Researcher: The target is tRNA adenosine deaminase from an unclassified Streptomyces.

Target sequence: MYFAALLTLTEDGWVASDTELDDVETLADLTDLARDASPDADTVLVFIEQEDAWFGIVRVEGEDDPRIYVSDGAAAARSSYGEILTRELLGDDPSDAPDLDALDLDGTEDGEPDDETEEDTETGAVPAAPLGDRRILDDLGLAEKELLDLDTDVLSEIAEALGAAEVLEAVR

Starting minibinder: SDASFFSFFYGVDSPLFRPFKKAVYKVFKLLKKKGLKKLLRAFRRYARRAYYRYYYLGDEGYLKKAYKYFKKVYKKVKKLP

Predicted starting complex, target first:
Amino acid sequence: MYFAALLTLTEDGWVASDTELDDVETLADLTDLARDASPDADTVLVFIEQEDAWFGIVRVEGEDDPRIYVSDGAAAARSSYGEILTRELLGDDPSDAPDLDALDLDGTEDGEPDDETEEDTETGAVPAAPLGDRRILDDLGLAEKELLDLDTDVLSEIAEALGAAEVLEAVR
Amino acid sequence: SDASFFSFFYGVDSPLFRPFKKAVYKVFKLLKKKGLKKLLRAFRRYARRAYYRYYYLGDEGYLKKAYKYFKKVYKKVKKLP
């Protein structure tokens, strides 16, 4: 059970809509959904609340890297849509490192072939704590301290801080 | 954009993280100097993941691997014409 909403900042102010994530399997799917909602490359906030356990914000601005905040990393990691966000933030095994050969850096092949150590001994537990960009809404009127203190009616409080409360009521 | 990315590493000042941060900064500066800004997205993602894993999970092994990686990137980019 989840709730998802899009908040788009236009020159005339915020516009809100609810949305369905049924076809979202990857972060790219989620960012495409946001970009489709704002062809003018406006700021789009994707708000997700799942299982009454966590909320997440994905901020998409044109072609910039998406910014991500998750209120509870452990709860999100156990959730279908939350896993998409935590996987992006923390990466996957095996290699997250960009492939240097694929990036056209093949001018030379100086061999220093060292895949010597596996030091991943005890790092699998995602904390039951906020994860990601704590300043994701800072420039929009919700400072880090306020974001971390959100507890109940989270979307409503975010909307009030952003000046979007009236638009949010139209979505409910 | 660069100032925004490196301010993202706030709250971490450790003997393990400082060399990593410097290595990342040197790579980004060199990529810009060589006109290779298109490569920054992939490197930013990897550096950000190393930061998150270190800060939230205490994953020093990942950070050390990322540090070695960025040192290798610097050497390779420096050799480009």

Modeller: Every structure and binding effect here is a computational prediction, not a measurement.

Researcher: What do the binder substitutions R41E and R49F do to affinity?

Modeller: They reduce predicted affinity, so the starting sequence remains the working design. In its third helix, R41 forms a salt bridge with target D65, and R49 with target E88 and D96. The variant has no reliable pose, plausibly because it removes two positive charges facing an acidic surface.

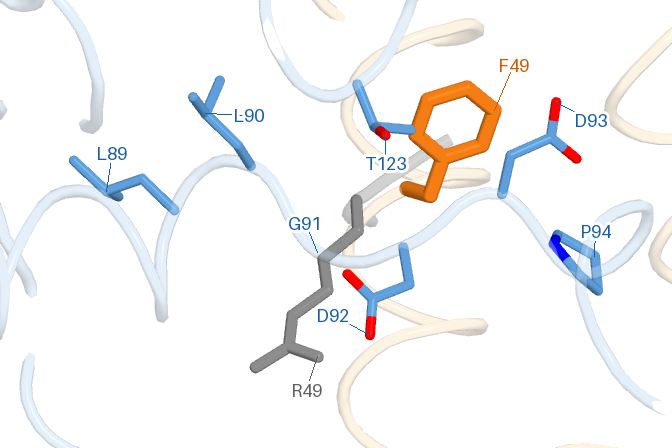
R49F near target L90, G91 and D92, with the old side chain gray, the new one orange and target residues blue. The close-ups each come from a single predicted structure, whose polar contacts are dashed; the text follows the consensus of the predictions, so the two can differ.

Researcher: How do R41E, R44I and Y46L look for binding?

Modeller: Poor; predicted binding deteriorates, and we discard them. Both arginines pair with target D65, while binder Y46 lies against target D96, A97 and P98. The variant cannot be placed reliably, and glutamate may be repelled by D65.

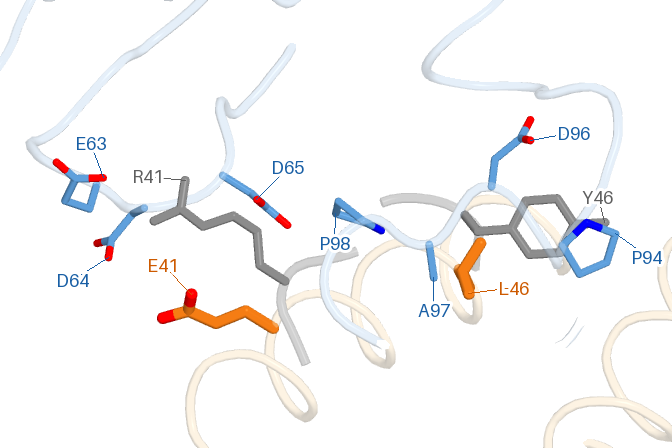
Y46L and R41E near target D65, D96 and P98.

Researcher: Any binding penalty from L39R, Y69F and V77Y?

Modeller: None predicted, and no bonus either, so they are not kept. R39 only grazes target L103, which Y77 now contacts. In the binder's fourth helix, F69 loses tyrosine's hydrogen bond to the target P98 backbone but still covers A97, P98 and L100, suggesting the ring matters more than the hydroxyl.

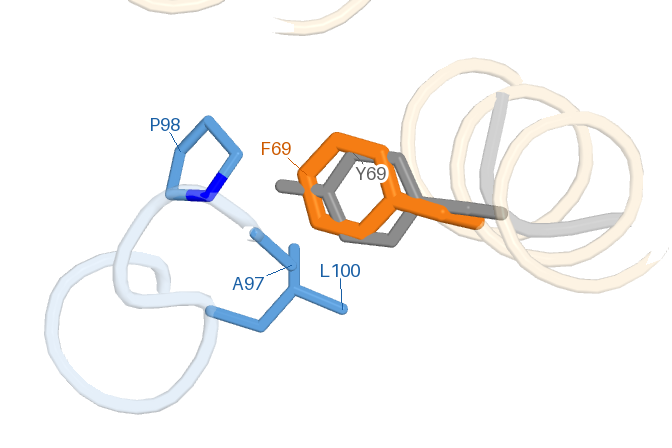
Y69F beside target A97, P98 and L100.

Researcher: Do R44D, Y46F and K64L weaken the binder's hold?

Modeller: Yes, the modelled hold is reduced, with no dependable pose, and we drop them. Aspartate replaces a salt-bridge partner of target D65 with a like charge. That is a plausible cause, though Y46 also loses its hydroxyl and K64 its faint contact with target E119.

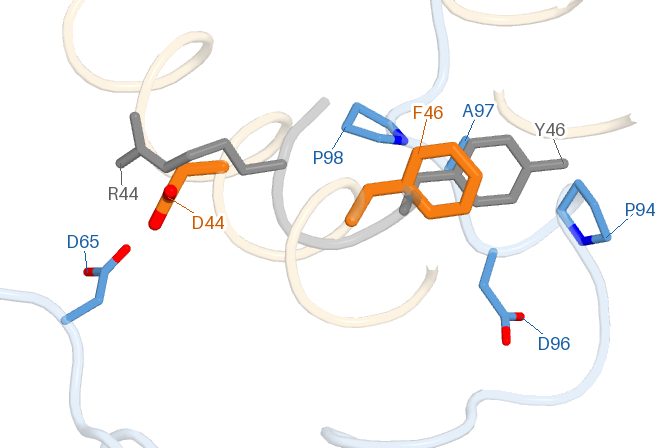
Y46F and R44D near target D65, D96 and P98.

Researcher: What's the binding outcome of F28I and Y62K?

Modeller: A large predicted improvement, making this the working design. Binder position 28 has no steady target contact either way. Y62 hydrogen-bonds to target D96, whereas K62 forms a salt bridge with target D92, and binder R45 now pairs with D96. Better charge matching may explain the gain, though the substitutions arrive together.

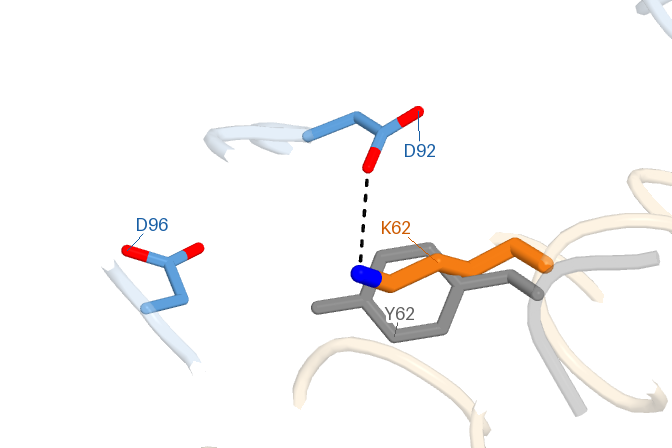
Y62K with target D92 and D96.

Researcher: What do G61T and K62R do to affinity?

Modeller: They lower predicted affinity sharply and are rejected. T61 rests against target T121, replacing glycine's backbone hydrogen bond. R62 bonds to the target G91 backbone instead of pairing with D92, and binder R45 loses target D96. Positive charge alone seems insufficient; its placement probably matters.

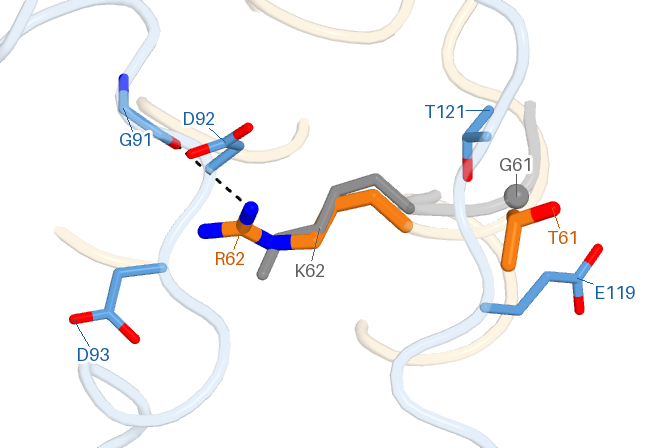
K62R and G61T near target G91, D92 and T121.

Researcher: How do R44H, G61Y and K76M look?

Modeller: Poor; predicted binding falls, so the working design stays. H44 loses an already faint contact with target D65, and Y61 trades the bond to target T121 for contact with E119. M76 still touches target L100. Two positive charges and a flexible glycine go together, so the cause is unresolved.

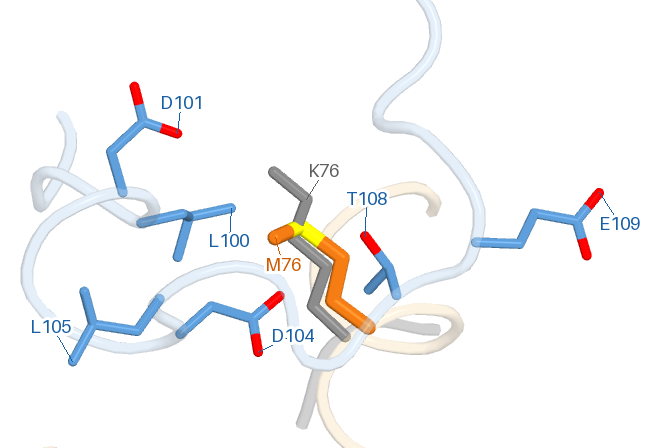
K76M near target L100, D104 and T108.

Researcher: Any penalty from R53L and Y56N?

Modeller: Yes, a large predicted penalty, and neither is kept. R53 hydrogen-bonds to the target L90 backbone, while Y56 nestles against target L90, P127 and L131. No convincing pose remains, perhaps because leucine cannot make that bond and asparagine covers a nonpolar patch poorly.

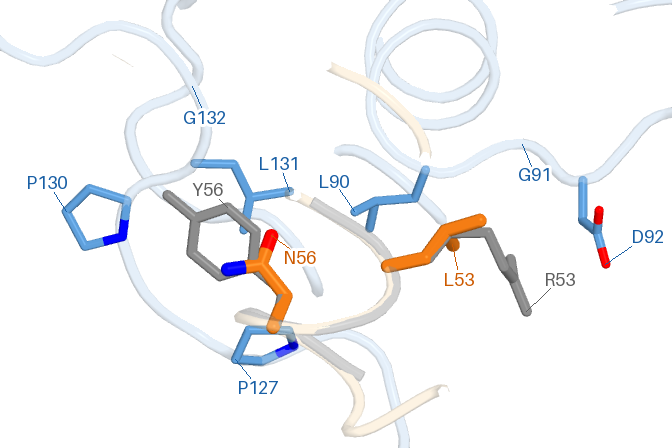
Y56N and R53L, overlaid on the earlier pose, near target L90, P127 and L131.

Researcher: Do A3S and F43L loosen the hold?

Modeller: No, the modelled hold becomes firmer, and both enter the working design. Binder position 3 has no steady target contact, and L43 touches target P98 as phenylalanine does. Binder L39 gains contact with P98, while A42 and Y46 lose it. These shifts do not clearly explain the gain.

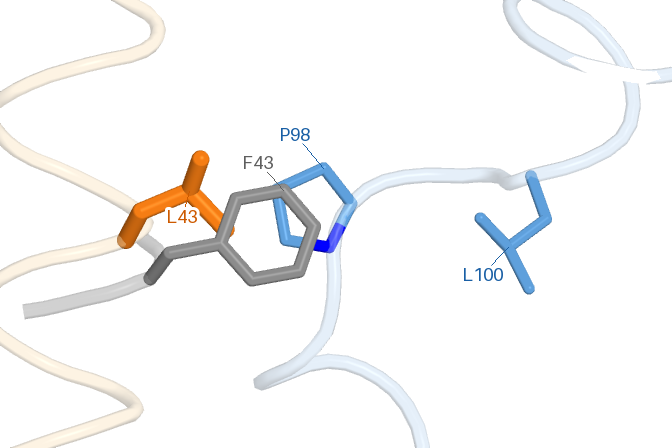
F43L beside target P98 and L100.

Researcher: What's the outcome of D2S, V12E and L57Y?

Modeller: A predicted improvement, and all three are carried forward. Binder positions 2 and 12 make no steady target contact. Y57 keeps leucine's contact with target L90 and hydrogen-bonds to the backbone of target G124 and A125. A ring with a polar tip plausibly suits that loop, though binder S7 also gains a bond to target R67, and no substitution is isolated.

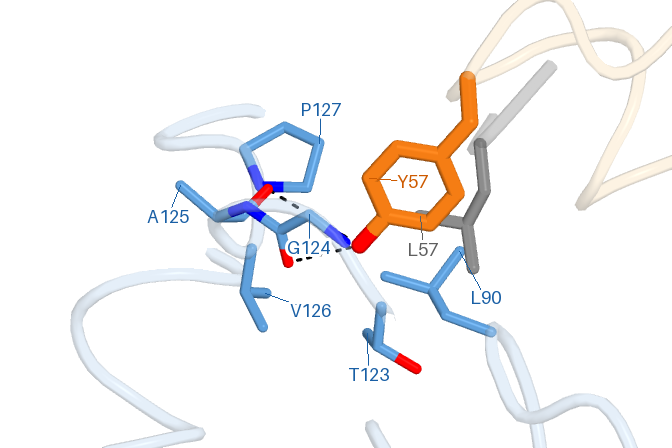
L57Y against target L90, G124 and A125.

Researcher: What do Y69H and K76I do to affinity?

Modeller: Predicted affinity drops steeply, so we discard them. H69 still touches target A97 and P98 but loses the backbone hydrogen bond. I76 gains leucine contacts but gives up lysine's salt bridge with target D101. Since the earlier F69 variant tolerates losing that hydrogen bond, the smaller, more polar ring or the missing charge seems likelier to matter.

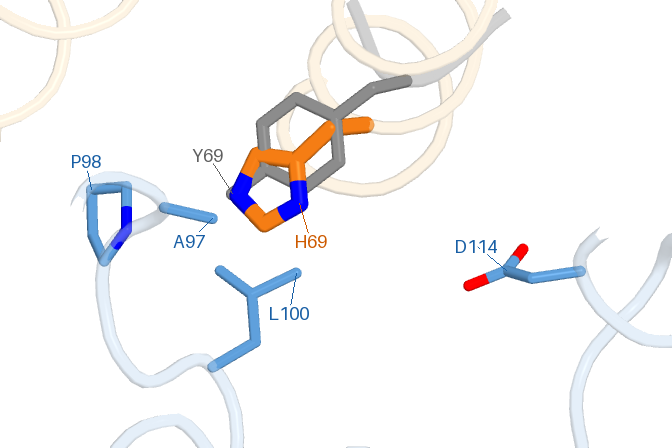
Y69H beside target A97, P98 and L100.

Researcher: How do L39I and Y69R look?

Modeller: Very poor; predicted binding deteriorates greatly, and both are dropped. I39 keeps target L103 but loses P98, R69 finds no steady contact, and the pose shifts. This nonpolar stretch of the target appears to prefer a ring to another positive charge.

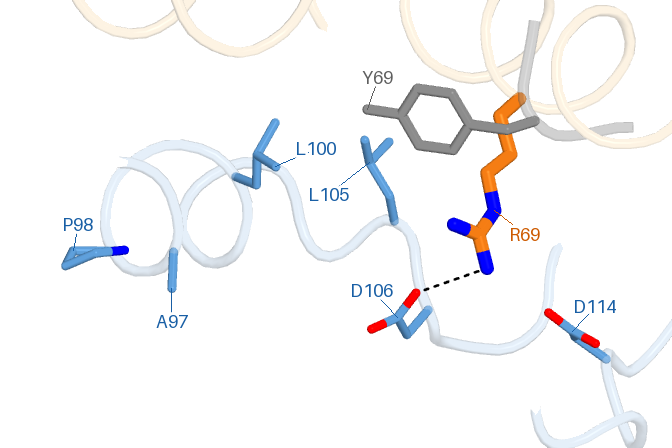
Y69R near target A97, P98 and L100.

Researcher: Any penalty from R41S, L43F and R48T?

Modeller: Yes, a heavy predicted one, so the working design stands. S41 loses arginine's bond to the target E63 backbone, and T48 loses salt bridges with target D65 and E88. The restored F43 reaches target L100 and L103 as well as P98, but that apparently cannot offset the missing arginines.

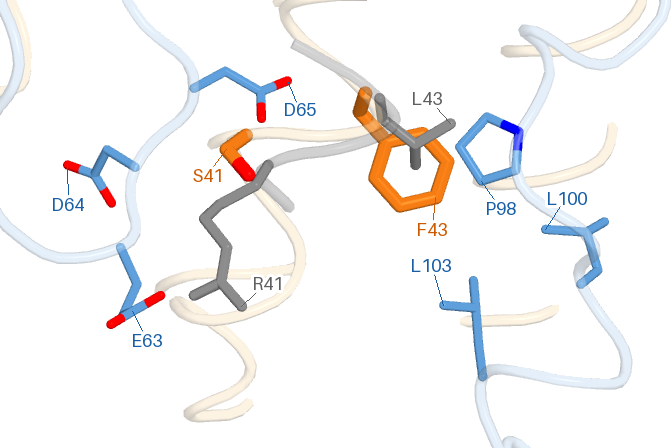
R41S and L43F near target E63, D65 and P98.

Researcher: Do L39F, L43Y and R44Q weaken the hold?

Modeller: Yes, the modelled hold is much weaker, and none is kept. F39 loses target P98, which Y43 still touches. Q44 hydrogen-bonds to target D64 and the D65 backbone, replacing a salt bridge with D65. Either added bulk or lost charge could be responsible.

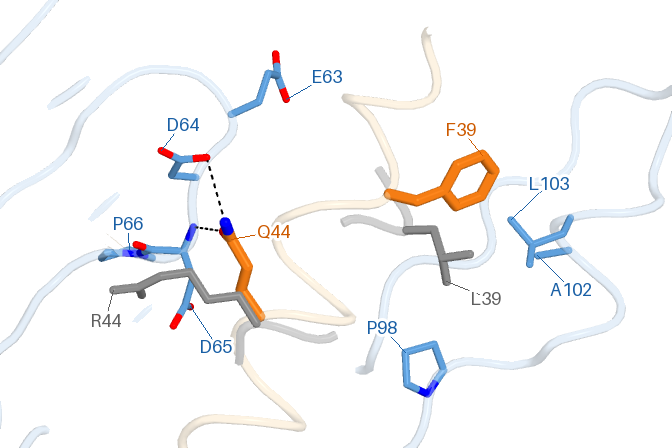
R44Q and L39F near target D64, D65 and L103.

Researcher: What's the outcome of R48Y and K76Q?

Modeller: A large predicted reduction, without a reliable pose, so we reject them. R48 bridges target D65 and E88, and K76 pairs with target D101. Neutral replacements cannot form those salt bridges, which probably explains the loss.

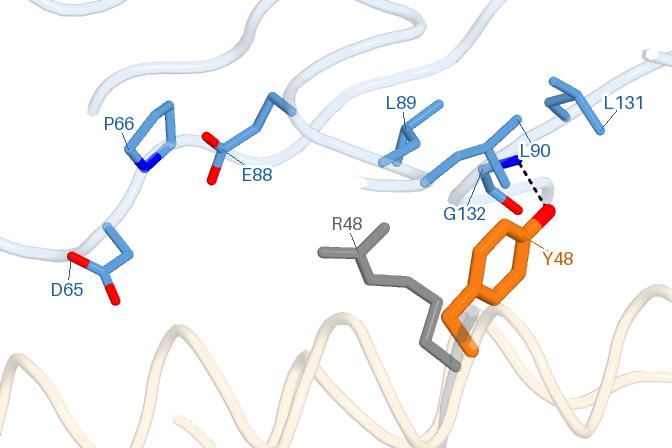
R48Y near target D65 and E88.

Researcher: What do L39H, Y56R and Y57F do to affinity?

Modeller: They greatly reduce predicted affinity and are discarded. The variant cannot be placed with confidence. It removes leucine from target P98 and L103, a ring from target P127 and L131, and the hydroxyl near target G124 and A125. Any of these could contribute.

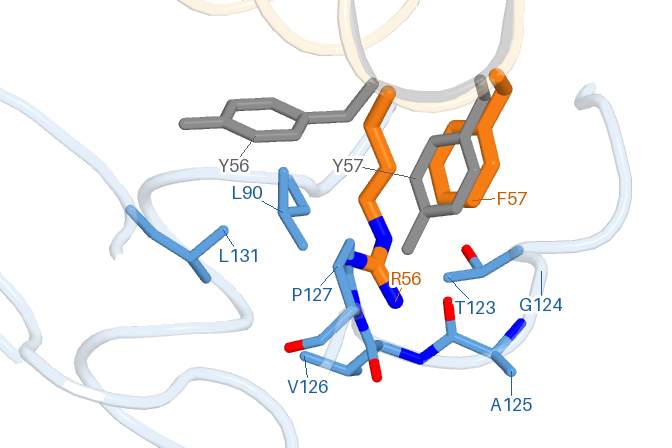
Y56R and Y57F, overlaid on the earlier pose, near target L90, A125 and L131.

Researcher: How do I28F and L80M look?

Modeller: Unremarkable, with predicted binding about unchanged, so neither is kept. Neither position contacts the target steadily, before or after. Restoring F28 at no apparent cost suggests that Y62K drives the earlier large gain.

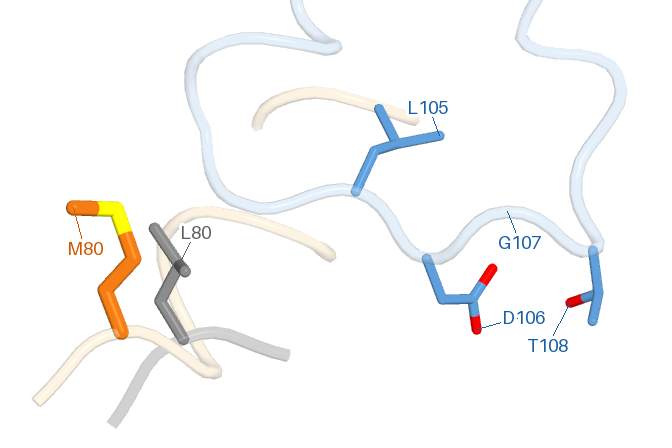
L80M near target L105, D106 and T108.

Researcher: Which design is best overall?

Modeller: The working design, carrying D2S, A3S, V12E, F28I, F43L, L57Y and Y62K. It has a confidently modelled interface and far better predicted binding than the start.

Final sequence: SSSSFFSFFYGEDSPLFRPFKKAVYKVIKLLKKKGLKKLLRALRRYARRAYYRYYYYGDEGKLKKAYKYFKKVYKKVKKLP

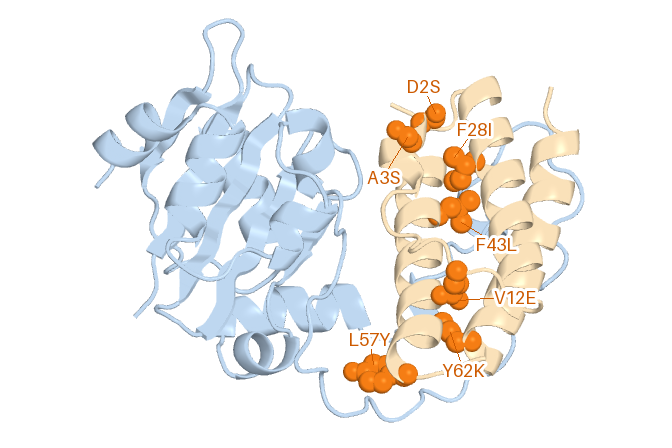
The final complex, with the target pale blue, the binder pale orange and side chains that differ from the start as orange spheres.

Researcher: What does this target want from a binder?

Modeller: The predictions favor well-placed positive charges against its acidic surface. Binder R44, R45, R48 and R49 engage target D65, E88 and D96, while K62 and K76 pair with target D92 and D101. Binder R41 and R53 bond to the target backbone.

They also favor binder tyrosines at 46, 52, 56 and 57 along the target's loops and neighbouring leucines, tyrosine or phenylalanine at 69 over target P98, and leucines at 39 and 43 beside that proline.

They disfavor acidic residues facing target D65, neutralizing the salt-bridging residues, and replacing the rings at binder 56 or 69 with polar or charged side chains. Because every variant combines substitutions, these preferences remain inferences.